Interviewer: The target is an antibiotic biosynthesis monooxygenase from Kribbella: MAGEKVNVVRYGTKPGAAAENRAKVEALFAQLAAEQPEGLTYQSIELPDGQFLHISSGNGALLQSLSAFKEFQQAGLMDGAPEIIPSTVVGQYP

The starting antibody Fv, numbered sequentially along each chain, is: VH: QVQLQQSGTELKKPGASVKISCKATGYEYDFDFMEWIKQRPGHGLEWIGEIDAEEGITNYNENFKGKATFTANTSSNTVYMQLSSLTSEDSAVYYCARSHVFLGYDYWGQGTLVTVSA VL: DIVMTQSQKFMSTSVGDRVSVTCKASQNINYNLAWYQEKPGQSPKTLIYSADNRASGVPDRFTGSASGTDFTLTITNVQSEDLAEYFCQQIFDLPLTFGGGTKLEIK

Modelled complex:
């Protein structure tokens, strides 16, 4: 919601890894849909050229408690350092 | 400019406790855990555990359960490690380090020397 | 626990040389490995994360690589300031174990 603290994370994927990364992210969202953890907001957006943008309210310690997030992190598919930008939501619709 | 400032050198007797502080400067969402690492001469680096002050999540190396206890004061951006029932084996330099789940450790504290002697 | 083995405890080299520090994991950890540099009298500094990504400000003469469970930190054009102990650490699963370290001496 507006005023909520989030992290904006942008990263590329290793050559040939975009499809696998998307699958790991899809598994994460299946877990989120099933468990519906309270107070957590999360959005993942695939960008051109195998890049991804994640926007989430939980810090990495909280997210790592989700088994699918742990698996995503452990797969090591990022190419280079992710950009991690602490941010504040100005608005969201719906 | 991120900095991790640890409390100063501690000289303790066996059986005592010590509480080491690690103060972070920066925005509270710019890291995921504070890590604690032990370094004894000739023994390399040993992971003690980690704390996320925001969510209250702690993970301890089994070898340090009952020895180390992590606490935090979020209003001062400070985490603490208490070591109980000190022995000569606890004489070491103790580091805090800031971590991100994707980046590993990005900043290390300067270290705190703890010396345990009779 | 995942055991990280640095079989070379000491290495000696000269300025301008190429040197490789090795680290072996006791199981598959994918790319979940970091390299740290500890210079005499200083706290450790992160060189490499995710096996092959340089941390901010690290010179490009430091390169990480992985082959299966074998990980390598390669230093090209070695400089006198590279005198340090080098540690690997797995960040795959708890407890987050370190290798035993490799001391690099510069002749």
């Amino acid at each position: 919601m507006a005023g909520e603290k989030v992290n904006v994370v942008r990263y590329g994927t290793k050559p040939g890894a975009a499809a696998e990364n998307r699958a790991k992210v899809e598994a994460l969202f299946a877990q989120l849909a099933a468990e519906q953890p309270e107070g957590l907001t999360y959005q993942s957006i695939e960008l051109p050229d195998g890049q991804f943008l994640h926007i989430s309210s939980g810090n990495g310690a909280l997210l790592q408690s989700l088994s699918a997030f742990k698996e995503f992190q452990q797969a090591g598919l990022m190419d280079g350092a992710p950009e991690i930008i602490p941010s504040t939501v100005v608005g969201q619709y719906p | 400019q991120v900095q991790l400032q640890q409390s100063g050198t501690e000289l303790k007797k066996p059986g005592a406790s010590v509480k080491i502080s690690c103060k972070a400067t920066g925005y509270e969402y710019d890291f995921d855990f504070m890590e604690w690492i032990k370094q004894r001469p000739g023994h390399g680096l040993e992971w003690i555990g980690e704390i996320d002050a925001e969510e209250g999540i702690t993970n301890y190396n089994e070898n340090f359960k009952g020895k180390a206890t992590f606490t935090a004061n979020t209003s001062s951006n400070t985490v603490y490690m208490q070591l109980s029932s000190l022995t000569s084996e606890d004489s070491a330099v103790y580091y805090c380090a800031r971590s991100h789940v994707f980046l590993g450790y990005d900043y290390w504290g300067q270290g705190t020397l703890v010396t345990v002697s009779a | 626990d995942i055991v990280m083995t640095q079989s070379q405890k000491f290495m000696s080299t000269s300025v301008g040389d190429r040197v490789s520090v090795t680290c072996k994991a006791s199981q598959n950890i994918n790319y979940n490995l970091a390299w740290y540099q500890e210079k005499p009298g200083q706290s450790p500094k992160t060189l490499i994360y995710s096996a092959d990504n340089r941390a901010s400000g690290v010179p490009d003469r430091f390169t990480g690589s992985a082959s299966g469970t074998d990980f390598t930190l390669t230093i090209t054009n070695v400089q006198s300031e590279d005198l340090a102990e080098y540690f690997c650490q797995q960040i795959f699963d708890l407890p987050l174990t370190f290798g035993g370290g490799t001391k690099l001496e510069i002749k």

Where does it sit?

Designer: Heavy-chain CDR-H3 lies among target F69, F72, M78, P82 and I84. The other heavy-chain loops meet target N59 to L62, and the light chain reaches Q74 and G80. All structures and binding effects here are computed, not measured.

Interviewer: Is heavy-chain D30→Y + F102→W a predicted upgrade?

Designer: No, a large downgrade, with no reliable pose. D30 in CDR-H1 only grazes target P86, while F102 in CDR-H3 nestles against the hydrophobic patch around target F69. Both side chains grow, so neither can be singled out.

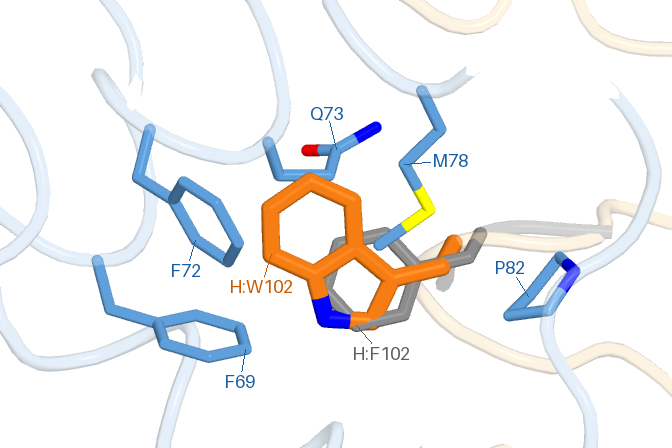
Heavy-chain F102→W overlaid on the earlier pose near target F69, F72 and M78, with the old side chain gray, the new one orange and target residues blue. In every panel, a dashed line is a polar contact in that particular model; the discussion ignores those that don't recur across predictions.

Interviewer: Does light-chain F92→T make a better binder in the predictions?

Designer: No, a much worse one, without a dependable pose. F92 in CDR-L3 rests on target Q74 and hydrogen-bonds to it through its backbone. Threonine has that backbone too, so the missing ring may be the trouble.

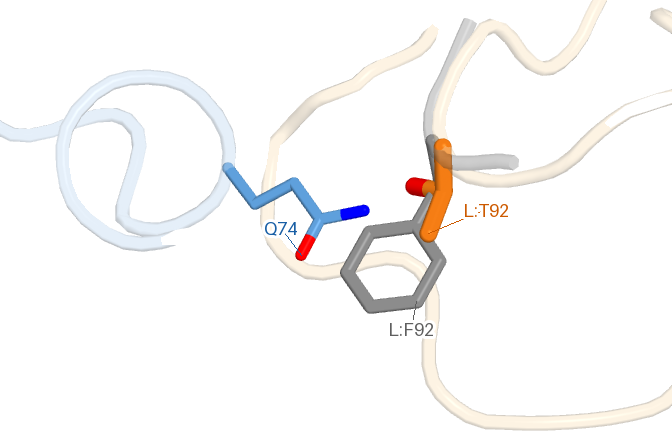
Light-chain F92→T overlaid on the earlier pose beside target Q74.

Interviewer: Is heavy-chain Y29→M + D32→T expected to undermine what the design already does well?

Designer: Yes, severely, and its placement becomes uncertain. In CDR-H1, Y29 just brushes target P86, but D32 hydrogen-bonds to the backbone of target G60. Losing that carboxylate could matter, though the pair leaves this unresolved.

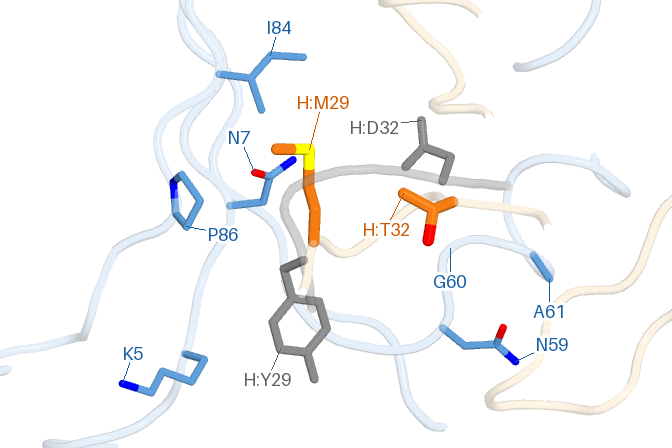
Heavy-chain Y29→M + D32→T near target N59, G60 and P86.

Interviewer: Does heavy-chain Y29→F + light-chain N53→L outperform the best design so far in modelled binding?

Designer: No, they perform alike. F29 makes no lasting contact. In CDR-L2, leucine trades a hydrogen bond to target G80's backbone for packing against M78 and G80. Heavy-chain F102 gains contacts while CDR-H2 loses some, perhaps cancelling out. The starting design stays.

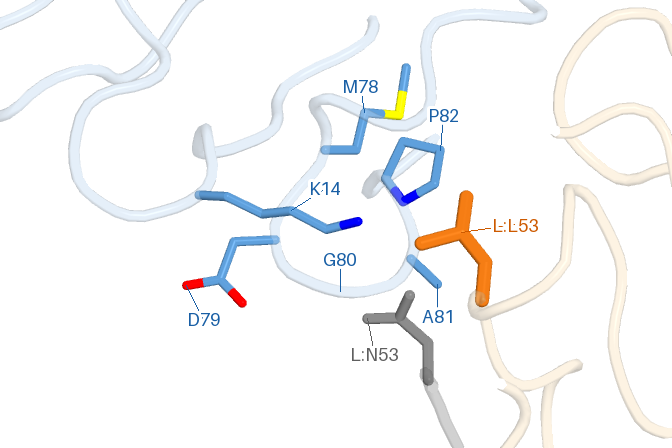
Light-chain N53→L near target M78 and G80.

Interviewer: Real talk, is heavy-chain I57→V bad news for predicted binding?

Designer: Yes, it suffers badly, and no clear pose emerges. I57 in CDR-H2 leans on target A61, and valine is a carbon shorter. Yet the previous round loses that contact without an overall cost, so contacts don't explain this drop.

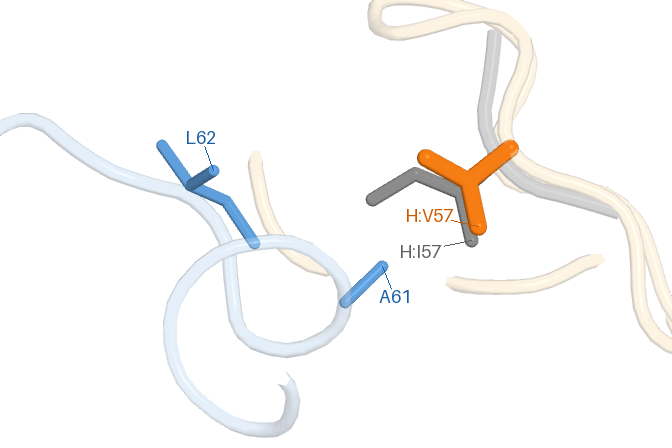
Heavy-chain I57→V overlaid on the earlier pose near target A61 and L62.

Interviewer: Is heavy-chain Y27→L + I57→V a computed upgrade?

Designer: No, a steep downgrade, again with an unreliable pose. Y27 in CDR-H1 has no consistent target contact, and replacing it fails to rescue the valine.

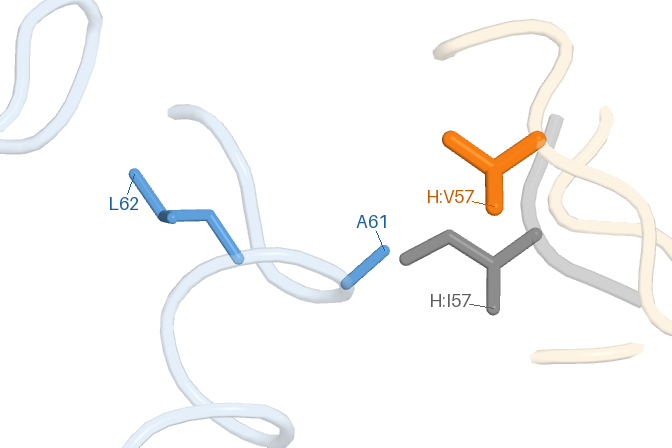
Heavy-chain I57→V beside target A61 and L62.

Interviewer: Should we expect a better binder from heavy-chain Y29→Q + D30→W?

Designer: No, a worse one is predicted. Both original residues skim target P86. Q29 finds no regular partner, while the bulky W30 reaches target K5 and N7. The pose shifts, costing heavy-chain V101 its hydrogen bond to target Q73 and F102 its contact with F72. The added packing apparently doesn't compensate.

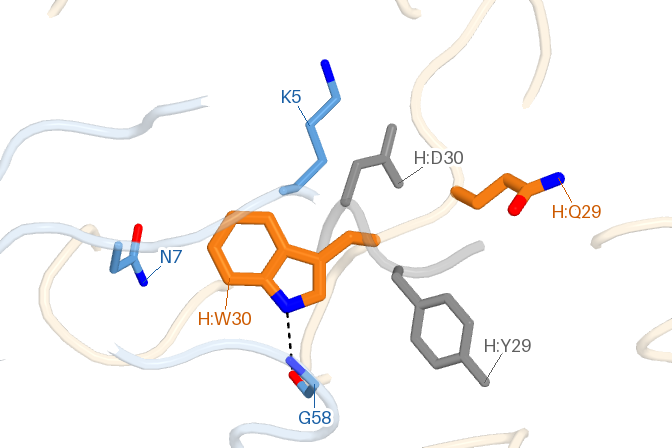
Heavy-chain Y29→Q + D30→W near target K5 and N7, with the old binder overlaid on the new pose.

Interviewer: Does light-chain N32→K + N53→L undermine the modelled binding?

Designer: Yes, heavily, leaving no trustworthy pose. The asparagines hydrogen-bond to the target backbone, N32 in CDR-L1 at Q74 and N53 at G80. Since N53→L is tolerated in round four, I suspect the long, charged lysine or the combination.

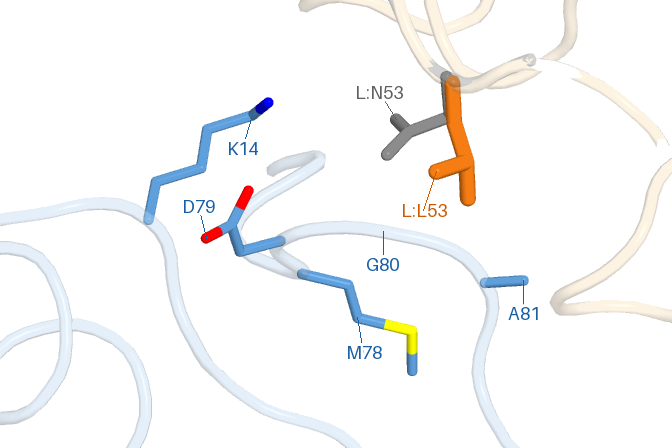
Light-chain N53→L overlaid on the earlier pose near target M78 and G80.

Interviewer: Is heavy-chain D52→S + light-chain N32→L predicted to outperform the best design so far?

Designer: Yes, it outperforms, and both substitutions carry forward. D52 in CDR-H2 gives up its hydrogen bond to target N59, and N32 its bond to Q74. Their replacements make only faint contact. But the pose shifts: heavy-chain E55 settles against target N59, heavy-chain L103 reaches P86, and light-chain N30 bonds to Q73's backbone. The gain plausibly comes from this reseating, with neither substitution isolated.

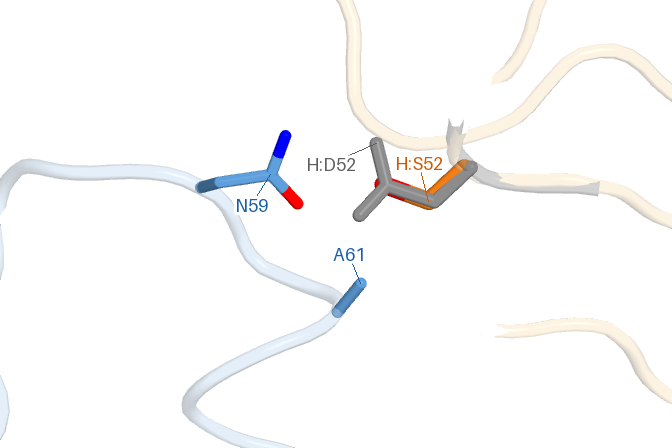
Heavy-chain D52→S near target N59 and A61, with the old binder overlaid on the new pose.

Interviewer: Is heavy-chain F102→W by itself bad news in the predictions?

Designer: No, good news: predicted binding rises, and the tryptophan stays. In the shifted pose, phenylalanine touches target L63, F69 and I84. Tryptophan lets go of L63 but adds V9 and F72, so its broader ring probably fills this hydrophobic patch better. Round one's failure may reflect heavy-chain D30→Y or the earlier pose.

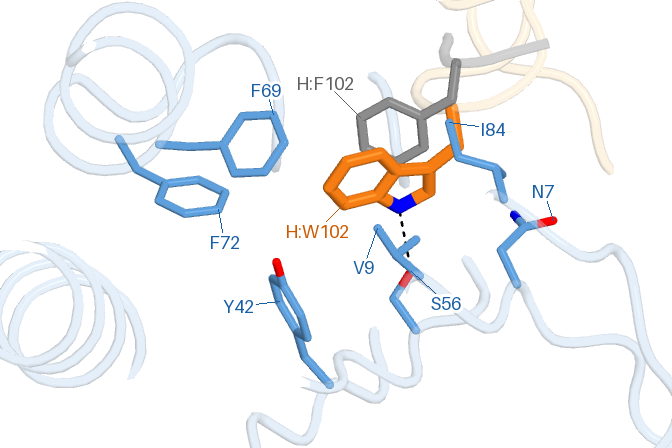
Heavy-chain F102→W among target V9, F69, F72 and I84.

Interviewer: Is light-chain N53→L + F92→Y a modelled upgrade?

Designer: No, a major downgrade. N53 now hydrogen-bonds to the backbone of target P82 and I84, which leucine's side chain cannot do. The pose moves, putting L53 against target M78 and G80, while Y92 leaves Q74 for a backbone bond to K70. Either substitution could be responsible.

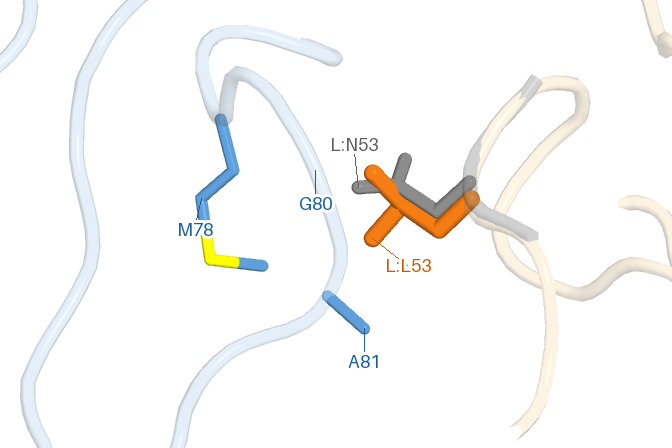
Light-chain N53→L near target M78, G80 and A81, with the old binder overlaid on the new pose.

Interviewer: Does light-chain Y31→R make for a better predicted binder?

Designer: No, a far worse one. Y31 in CDR-L1 lies along target G80, A81 and P82 and hydrogen-bonds to G80's backbone. Arginine keeps only packing on G80, and the pose shifts. A flat ring with a hydroxyl seems to suit this loop better than a flexible, charged chain.

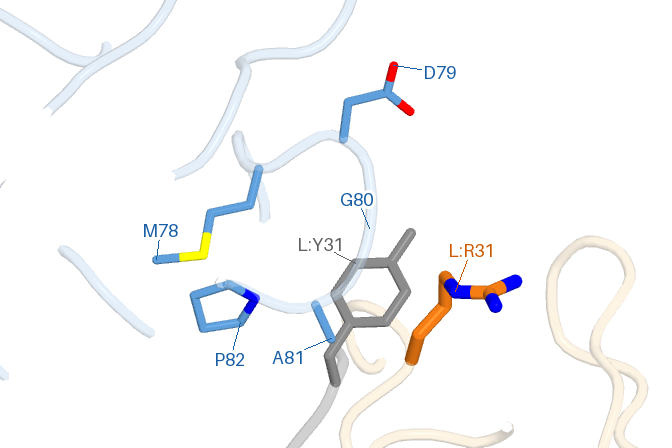
Light-chain Y31→R beside target G80, A81 and P82.

Interviewer: Is heavy-chain H100→R + L103→R expected to undermine the best design so far?

Designer: No, it builds on it, and both are kept. In CDR-H3, position 100 has no stable target contact before or after. L103 touches only target P86, whereas arginine lays its long stem against I84 and P86 and hydrogen-bonds to N7. Heavy-chain V101 also gains a backbone bond to N7. The contacts point toward R103, but a contribution from R100 can't be excluded.

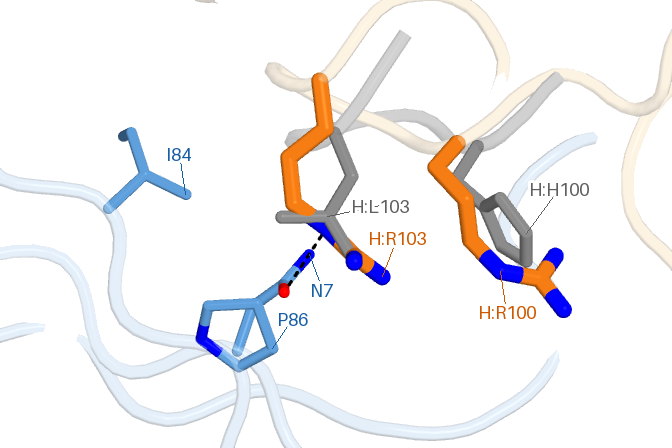
Heavy-chain H100→R + L103→R near target N7, I84 and P86.

Interviewer: Does heavy-chain W102→F + light-chain N30→K come out ahead in computed binding?

Designer: No, it falls far behind. The smaller ring loses target V9 and I84. In CDR-L1, lysine exchanges N30's hydrogen bond to target Q73's backbone for packing on Q74, and the pose moves. This fits round ten's preference for tryptophan, though lysine may share the blame.

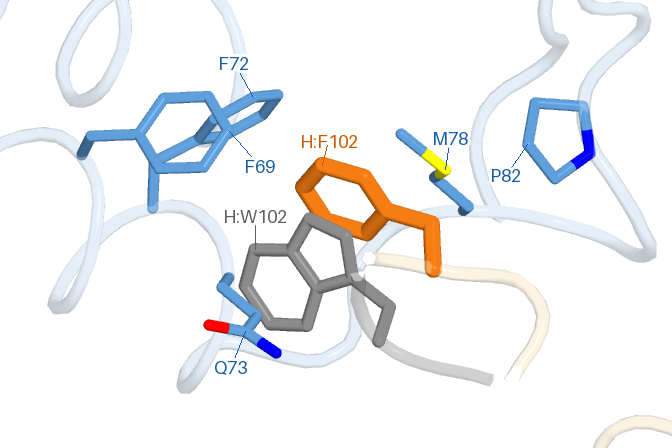
Heavy-chain W102→F near target F69, F72 and M78, with the old binder overlaid on the new pose.

Interviewer: Real talk, is heavy-chain S52→K bad news for expected binding?

Designer: Yes, it suffers greatly. Serine hardly meets target A61, while lysine presses against it, and heavy-chain W102 loses target Q73. Bulk or positive charge may be unwelcome here, but such small contact changes don't account for the whole drop.

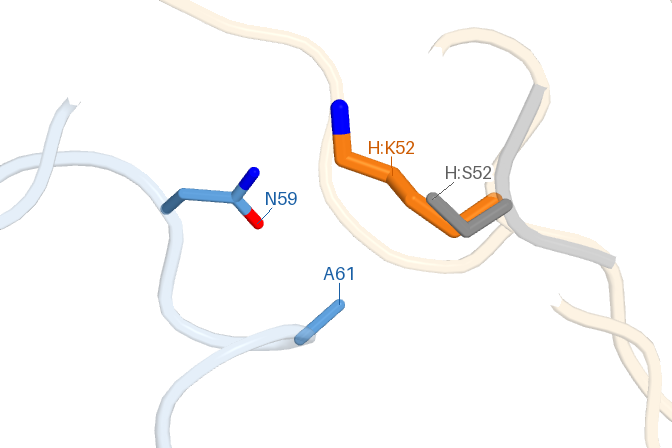
Heavy-chain S52→K near target N59 and A61.

Interviewer: Is light-chain N53→L alone a predicted upgrade?

Designer: No, a large downgrade. Leucine still rests on target I84 but forfeits the bonds to the P82 and I84 backbone. CDR-H3 also loses contacts with target N7, Q73 and M78. Dispensable in round four, the amide appears to anchor the present pose.

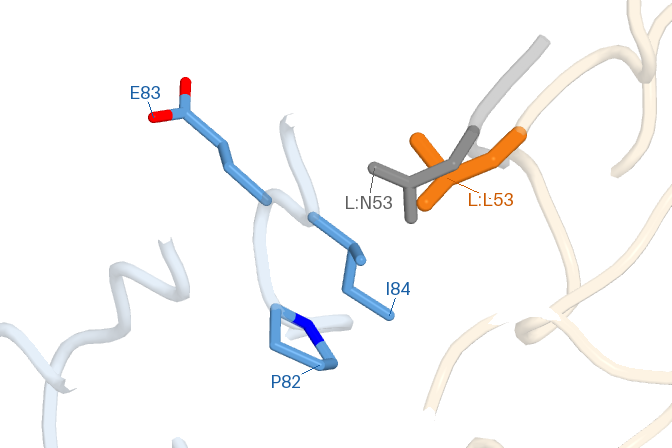
Light-chain N53→L beside target P82, E83 and I84.

Interviewer: Which design is best overall?

Designer: Round thirteen's, with heavy-chain D52→S + H100→R + F102→W + L103→R and light-chain N32→L. It is predicted to bind far better than the start, with a confidently modelled interface: VH: QVQLQQSGTELKKPGASVKISCKATGYEYDFDFMEWIKQRPGHGLEWIGEISAEEGITNYNENFKGKATFTANTSSNTVYMQLSSLTSEDSAVYYCARSRVWRGYDYWGQGTLVTVSA VL: DIVMTQSQKFMSTSVGDRVSVTCKASQNINYLLAWYQEKPGQSPKTLIYSADNRASGVPDRFTGSASGTDFTLTITNVQSEDLAEYFCQQIFDLPLTFGGGTKLEIK

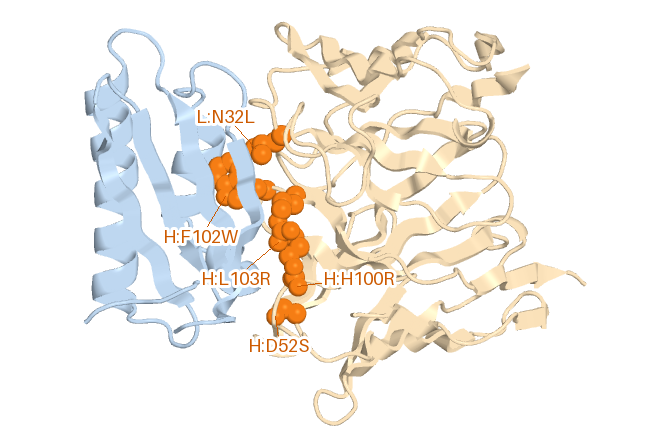
The final complex, with the target pale blue, the binder pale orange and side chains that differ from the start as orange spheres.

Interviewer: What does this target want from a binder?

Designer: The predictions favor a large aromatic at heavy-chain 102, covering target V9, F69, F72, M78, P82 and I84. Beside it, heavy-chain V101 packs against the target's helices, and arginine at 103 combines a nonpolar stem with a polar tip for target N7. Heavy-chain D32 and E55 hydrogen-bond to target G60 and N59, with a small residue at heavy-chain 52.

On the light chain, they favor side chains that hydrogen-bond to the target's backbone: N30 at Q73, Y31 at G80, Y49 at I84, and N53 at P82 and I84. Light-chain F92 supplies a ring against target Q74.

They disfavor lysine at heavy-chain 52, arginine at light-chain 31 and, in this pose, leucine at light-chain 53. Trimming heavy-chain I57 or light-chain F92 also fares badly in the starting design. Once the pose shifts, a substitution's earlier result may no longer hold.